Mutants of a minibinder against a DUF35 domain-containing protein

The starting design was an 80-residue helical minibinder, modelled against a DUF35 domain-containing protein from Pseudomonadota.

Starting binder: LFLARALRIIEAAGWRDAKLMYREIRELMKKNKKFRYAYRELLFEAPAIPPEGLSDEERREYRHRHRYDRAVEALRLALQ

Target: MFVKQCEWISKDALEAMLTIGDTETQCVAFCHPCHMNVGDMLLEPVLAISIKNVAKMAAGSQPYVLRIDDGFVYEILAEVASVEKSLVVAGEITIELDDVLPGDINVGDMISFSCGRLDVIS

This is the structural model for those sequences.
């Protein structure tokens, strides 16, 4: 994943909104402290903040990362990549969840959830 | 033990040494999931919106203070 756009909220406080992704898929994430520039590669997962409504979805469900009302809220459907690390994948975007996944969720399962904001660590 | 040392470093630096404070916060977020999410949740719930009428310098200091307060609180939560 690469930084496609950097919109500084406060350069002195190292706060920015980053547009990250590839040629086909992107998301907007809050970064603080931000040391990133356009074109830089993100090596860490995107963080999902304030997660709600985790639900197991049918096998073969289509992944998505849906931005709500051009705000910060996201609705996400993703494949579980790691239960131990709470990692999910939607396209080329890897997302870390802030909670332990429910015990009946395994690697390869599809889950949906909402989050209040996506964050990155630079 | 690692978090307690980081708390002492941040408290000693305060918000006036913002570069040191932000460097320590970044390292803590990379190494500790509990601090990472506590800090990010606190920032999400309480955005740093400076009061009106502040100079540019005063707004900058307000933001640094806000980050300091959130980081100290997140460290204390992660230490529990």
């Amino acid at each position: 994943m690469f930084v496609k756009q950097c919109e500084w909220i406060s350069k002195d406080a190292l706060e920015a909104m980053l547009t990250i992704g590839d040629t086909e898929t992107q998301c907007v994430a809050f970064c603080h402290p931000c040391h990133m520039n356009v074109g830089d590669m993100l090596l860490e997962p995107v963080l999902a903040i304030s997660i709600k409504n985790v639900a197991k979805m049918a096998a073969g469900s289509q992944p998505y990362v849906l931005r709500i009302d051009d705000g910060f809220v996201y609705e996400i459907l993703a494949e579980v990549a790691s239960v131990e690390k709470s990692l999910v994948v939607a396209g080329e975007i890897t997302i870390e969840l802030d909670d332990v996944l429910p015990g009946d969720i395994n690697v390869g399962d599809m889950i949906s959830f909402s989050c209040g904001r996506l964050d990155v660590i630079s | 033990l690692f978090l307690a040392r980081a708390l002492r470093i941040i408290e000693a630096a305060g918000w006036r040494d913002a570069k040191l404070m932000y460097r320590e916060i970044r390292e803590l977020m990379k190494k500790n999931k509990k601090f990472r999410y506590a800090y990010r949740e606190l920032l999400f719930e309480a955005p740093a919106i400076p009061p009106e009428g502040l100079s540019d310098e005063e707004r900058r200091e307000y933001r640094h203070r806000h980050r300091y307060d959130r980081a100290v609180e997140a460290l204390r939560l992660a230490l529990q």

All structures and effects on binding came from computational prediction, and none was measured.

On binder helix 2, Tyr22 lay against target Ala13, Leu14, His32 and Pro33, while Met29 covered target Ile121. Helix 3 laid Arg36, Tyr37, Arg40 and Phe44 across the patch around target Leu47 and Ile49, with binder Tyr39 beside target His32. Helix 4 extended Arg60, Arg63 and Arg67 toward target Ser10, Asp12, Ala13 and Glu15. Each mutant was compared with the template, meaning the best design up to that point.

1. The mutation p.Lys33Arg replaced a helix 3 lysine that hydrogen-bonded to target Ser86 and the Leu97 backbone. With it in place, the binder was predicted to roughly match the template, which was kept. The arginine bonded to target Ser86 and the Glu84 backbone and formed a salt bridge with Glu96, apparently an even trade of polar contacts.

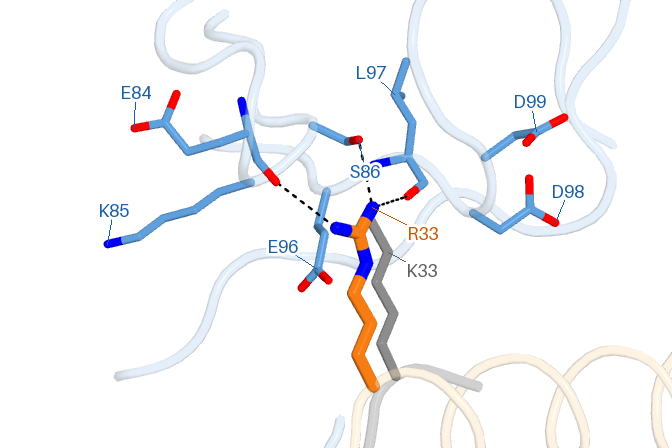
The site of p.Lys33Arg, with the old side chain in gray, the new one in orange and target residues, including Glu84, Ser86 and Glu96, in blue. Only one of the repeated predictions is pictured each time, with dashes for its possible hydrogen bonds; only those that persist from model to model count as bonds in the text.

2. On helix 2, p.Tyr22Gln removed the ring lying against target Ala13, Leu14, His32 and Pro33, and p.Lys30Leu changed a neighbor of target Ile121. Against the template, the pair was predicted to leave binding about unchanged, and it was not retained. Binder Gln22 found no lasting partner, while Leu30 met target Glu44 and Ile121. The binder also shifted, and new contacts, including a salt bridge from its Glu41 to target Arg117, may have offset the lost ring.

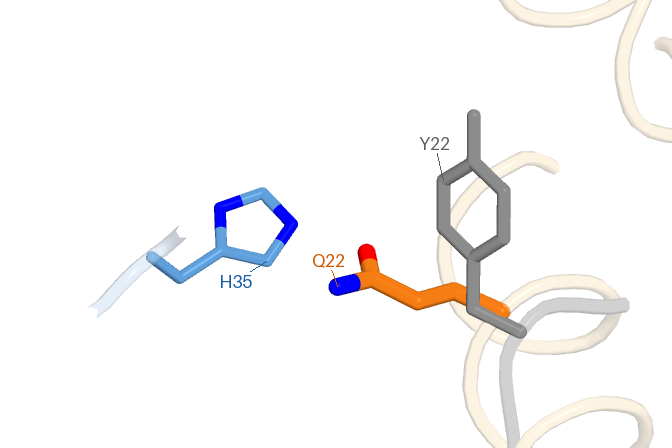
The site of p.Tyr22Gln near target His35, with the old binder laid onto the new pose.

3. This mutant combined p.Tyr37Arg and p.Tyr39Phe on helix 3. Binder Tyr37 had covered target Leu47, Ile49 and Asp98 and hydrogen-bonded to Glu96, while binder Tyr39 had touched and hydrogen-bonded to target His32. The modelled complex bound less tightly than the template, which stayed. No reliable placement emerged, so the cost could have come from the lost ring at 37, the lost hydroxyl at 39, or both.

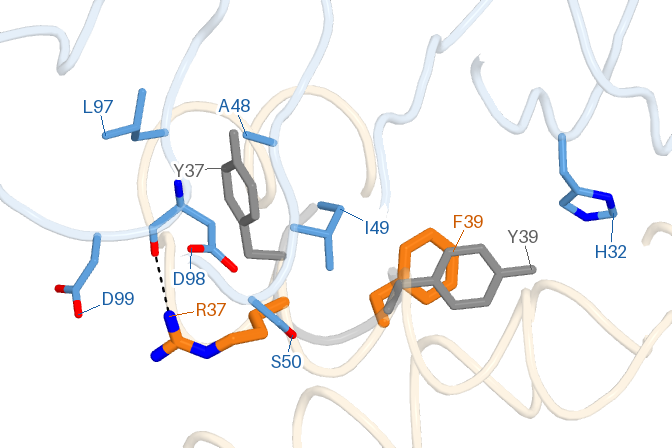
The sites of p.Tyr37Arg and p.Tyr39Phe, with target His32, Ile49 and Asp98.

4. The single mutation p.Tyr39Thr replaced the same tyrosine beside target His32. The predicted interaction suffered badly, and the mutant was dropped. Its position on the target was uncertain, but threonine was probably too short to supply either the tyrosine's packing or its hydrogen bond.

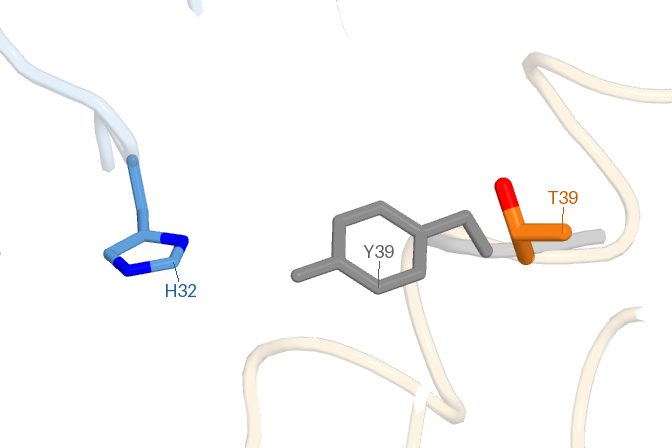
The site of p.Tyr39Thr, with target His32.

5. On helix 4, p.Arg67His replaced an arginine that formed a salt bridge with target Glu15 and leaned on His32. In the prediction it seemed strongly favorable to binding, and the mutant became the template. Binder His67 hydrogen-bonded to target Glu15 and packed against both Glu15 and His32, while binder Arg63 took over the salt bridge. The compact ring probably fitted this spot better without sacrificing the charge pair.

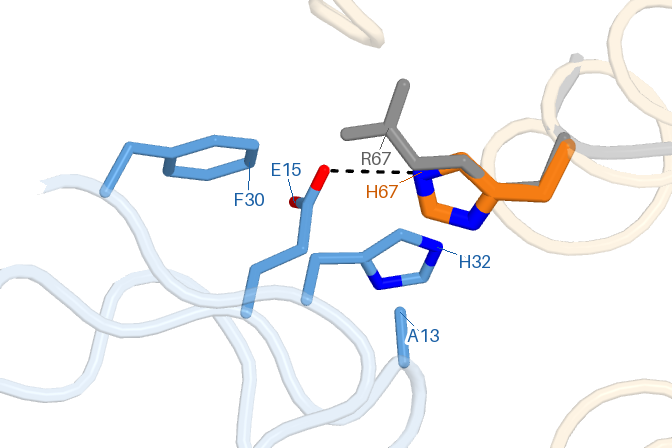
The site of p.Arg67His, with target Ala13, Glu15, Phe30 and His32.

6. The mutation p.Arg36Tyr removed a helix 3 arginine that rested on target Leu47 and formed a salt bridge with Glu96. The prediction flagged it as probably much looser than the template, and it was set aside. The tyrosine touched target Leu47 and Ile121, but neighboring binder Tyr37 lost contact with target Ile49 and its bond to the Glu96 backbone. Binder Lys33 now paired with target Glu96, apparently a poor substitute for a positive charge at 36.

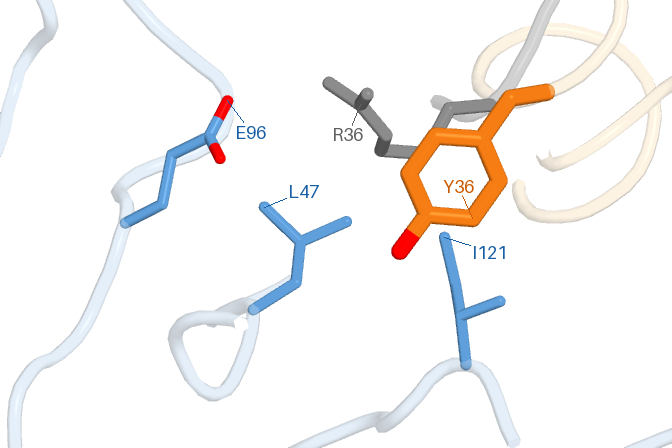
The site of p.Arg36Tyr, with target Leu47, Glu96 and Ile121.

7. Next, p.Arg36Glu and p.Arg40Val replaced the arginines paired with target Glu96 and Asp119, respectively. With both in place, the binder was predicted to fall far short of the template, and neither was kept. It had no dependable binding position. Repulsion between binder Glu36 and target Glu96 was a plausible cause, though the mutations were not separated.

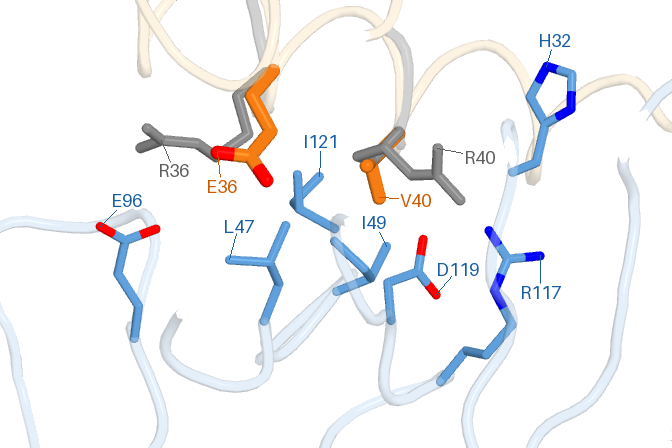
The sites of p.Arg36Glu and p.Arg40Val near target Glu96 and Asp119, with the mutant laid onto the earlier pose.

8. The mutation p.Leu43Tyr enlarged a helix 3 residue that only grazed target His32 and Arg117. Against the template, it was predicted to make a much poorer binder and was discarded. The tyrosine hydrogen-bonded to target Glu15 and met Phe30, but binder Met29 and Lys30 lost their hold on target Ile121. The added bulk may have eased helix 2 away from the surface.

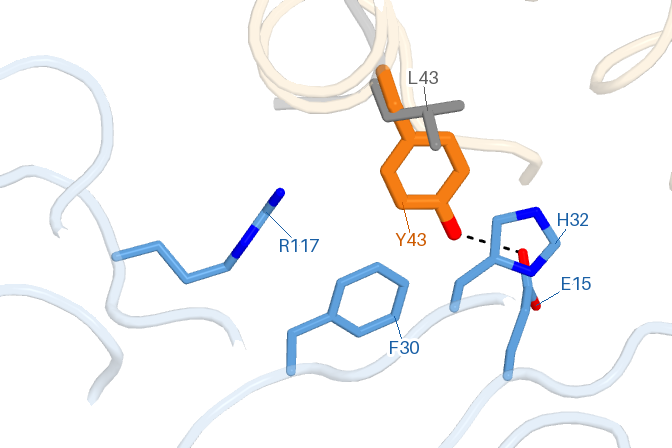
The site of p.Leu43Tyr, with target Glu15, Phe30, His32 and Arg117.

9. Here p.Tyr22Val shrank the side chain beside target Ala13, Leu14, His32 and Pro33, and p.Arg63Trp replaced the arginine on target Ser10, Ala13 and Glu15. The modelled complex bound less tightly than the template, which was retained. Binder Val22 reached only target Leu14 and Pro33, and binder Trp63 kept its neighbors but lost the salt bridge. Either loss could have contributed.

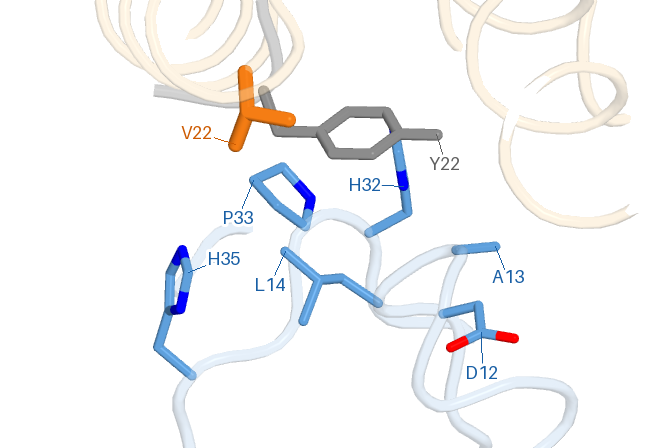
The site of p.Tyr22Val, with target Ala13, Leu14, His32 and Pro33.

10. The mutation p.Tyr39Glu put an acid in place of the ring against target His32. The computed interaction suffered heavily, and the template stood. Binder Glu39 held no stable contact, the binder moved, and its Tyr22 came away from target Ala13, Leu14 and His32. Together with the threonine result, this suggested that Tyr39 helped to seat the whole binder.

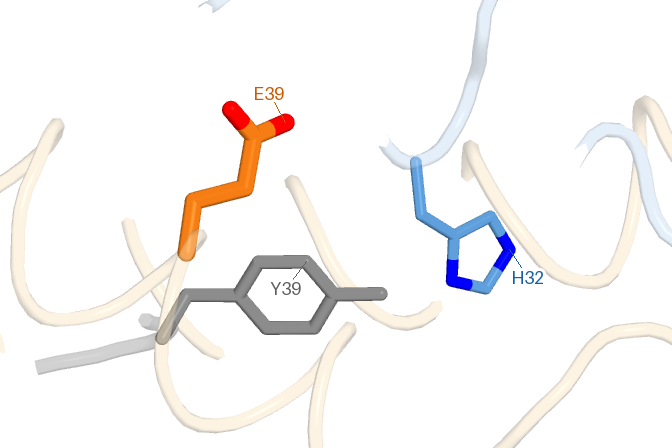
The site of p.Tyr39Glu, with target His32.

11. This mutant carried p.Arg26Ser and p.Glu41Arg. Binder Arg26 on helix 2 had touched target Pro33, His35 and Ser122, while binder Glu41 on helix 3 had bonded to the target Ser50 backbone, close to Asp98. The pair seemed favorable to predicted binding and entered the template. Binder Ser26 hydrogen-bonded to target His35, and Arg41 made a salt bridge and a backbone hydrogen bond with target Asp98. Turning repulsion into attraction was a likely benefit, but neither mutation was tested alone.

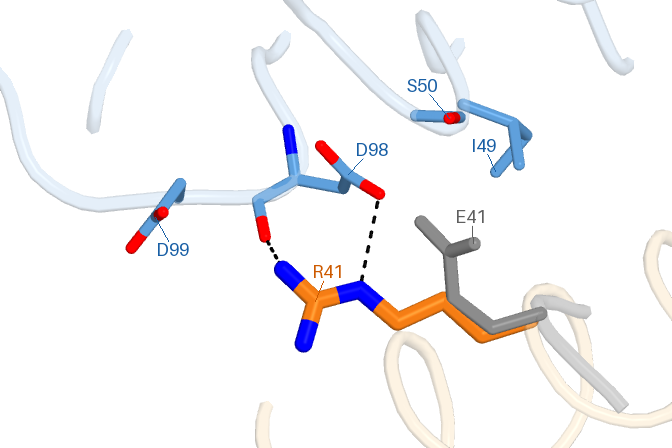
The site of p.Glu41Arg, with target Ile49, Ser50, Asp98 and Asp99.

12. The mutation p.Arg40Leu replaced an arginine that touched target Phe30, Leu47, Ile49 and Ile121, bonded to the His32 backbone and paired with Asp119, close to Arg117. It was flagged as probably indistinguishable from the template in predicted binding and was not adopted. The leucine rested on target Ile49 and Asp119. Relief from the like charge of target Arg117 may have balanced the lost bonds.

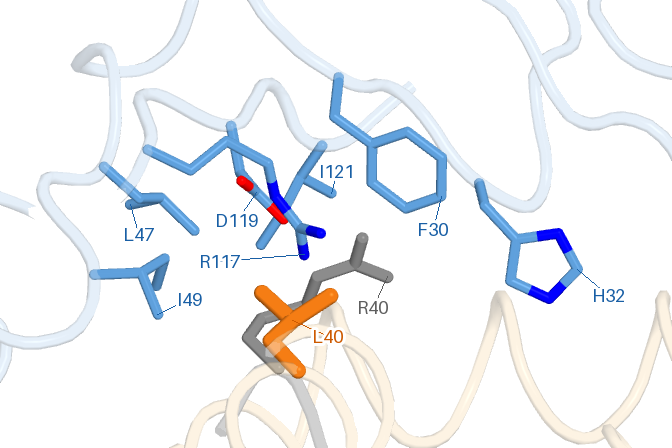
The site of p.Arg40Leu, with target Ile49, Arg117 and Asp119.

13. The mutation p.Lys33Arg recurred in a template whose lysine only brushed target Glu84 and Glu96. With it in place, the binder was expected to roughly match the template, which remained. The arginine bonded to the target Glu84 backbone and touched Lys85, contacts that apparently added little.

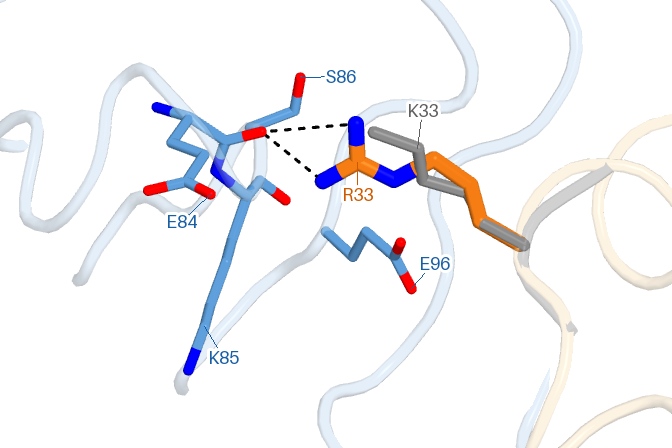
The site of p.Lys33Arg, with target Glu84, Lys85, Ser86 and Glu96.

14. Here p.Leu1Asn changed the binder's first residue, which had no lasting target contact, and p.Arg40Ala cut back the arginine near target Arg117 and Asp119. Against the template, the pair was predicted to give a better binder, and both were carried forward. Binder Asn1 still lacked a partner, Ala40 touched target Ile49, and binder Leu43 and His64 gained contacts with target His32 and Asp12, respectively. A small, neutral residue at 40 may have allowed a closer fit, although an effect of Asn1 was not excluded.

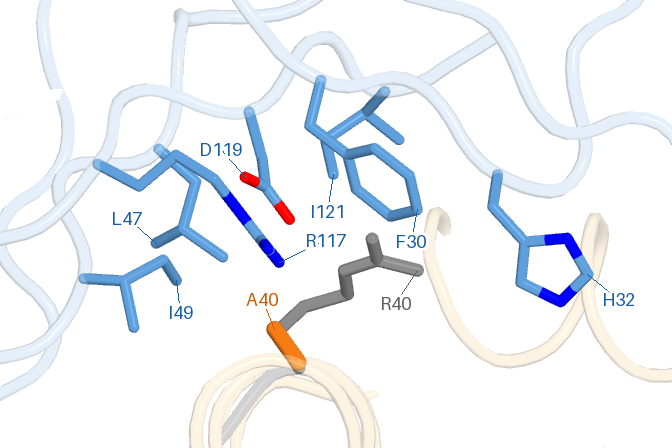
The site of p.Arg40Ala, with target His32, Ile49, Arg117 and Asp119.

15. The mutations p.Lys30Asn and p.Ala48His changed a helix 2 residue that skimmed target Glu44, Ile121 and Ser122, and a loop residue just within reach of target Glu15. The modelled complex bound less tightly than the template, so both were dropped. Binder Asn30 remained marginal, while His48 packed against target Glu15 and hydrogen-bonded to it. These contacts did not explain the decline.

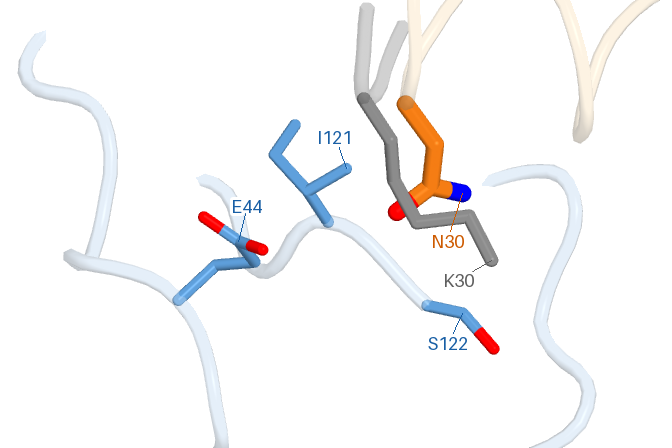
The site of p.Lys30Asn, with target Glu44, Ile121 and Ser122.

16. This mutant joined p.Met29Glu, at the methionine covering target Ile121, with p.Lys33Arg, at the lysine loosely near target Glu84 and Glu96. The predicted interaction suffered severely, and the template was kept. The binder could not be placed reliably. Because p.Lys33Arg alone had been neutral in earlier templates, the likelier cause was a charge set against hydrophobic target Ile121.

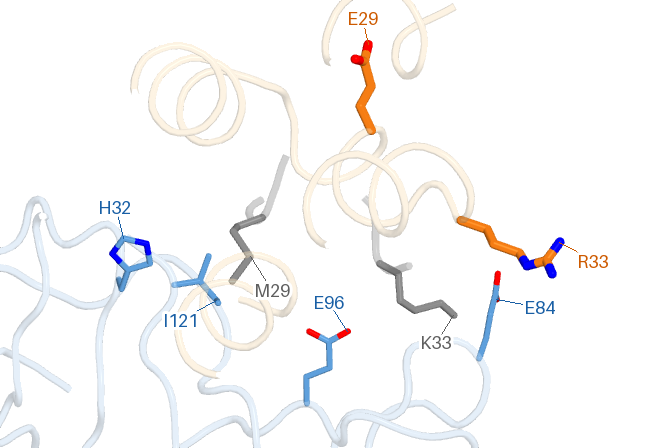
The sites of p.Met29Glu and p.Lys33Arg near target Glu84, Glu96 and Ile121, with the mutant laid onto the earlier pose.

The best design of the series was mutant 14: NFLARALRIIEAAGWRDAKLMYREISELMKKNKKFRYAYARLLFEAPAIPPEGLSDEERREYRHRHHYDRAVEALRLALQ

It carried p.Leu1Asn, p.Arg26Ser, p.Arg40Ala, p.Glu41Arg and p.Arg67His. Its interface was modelled with confidence, and its predicted binding was far better than that of the start.

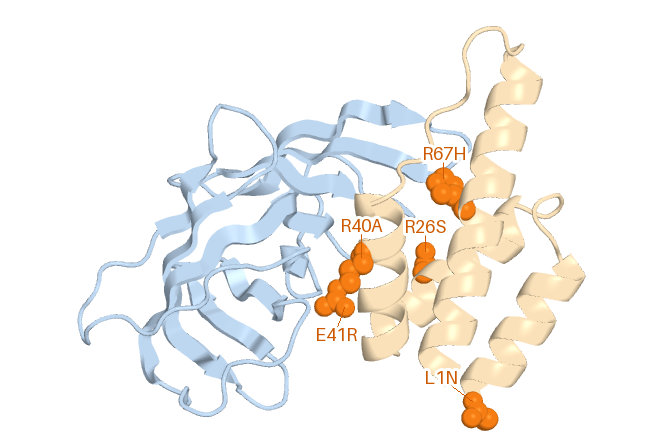
The whole final complex, with the target in pale blue, the binder in pale orange and the side chains that differ from the start as orange spheres.

Overall, the predictions favored a binder that surrounded target His32 with rings, above all Tyr39 and His67. Binder Tyr22 joined them, though its loss was tolerated in one shifted double mutant. The best design also kept Met29 on target Ile121, Tyr37 on target Leu47 and Glu96, and Phe44 on target Ile49. It met the target's acids with arginines: binder Arg36, Arg41, Arg60 and Arg63 faced target Glu96, Asp98, Asp12 and Glu15, respectively. Binder position 40, near target Arg117, needed no charge and held alanine in the best design, while position 33 accepted lysine or arginine.

The predictions disfavored short or acidic replacements for binder Tyr39, loss of Arg36, a bulky tyrosine at 43 and probably an acid at 29. An added hydrogen bond alone did not ensure tighter predicted binding, especially when packing was lost elsewhere.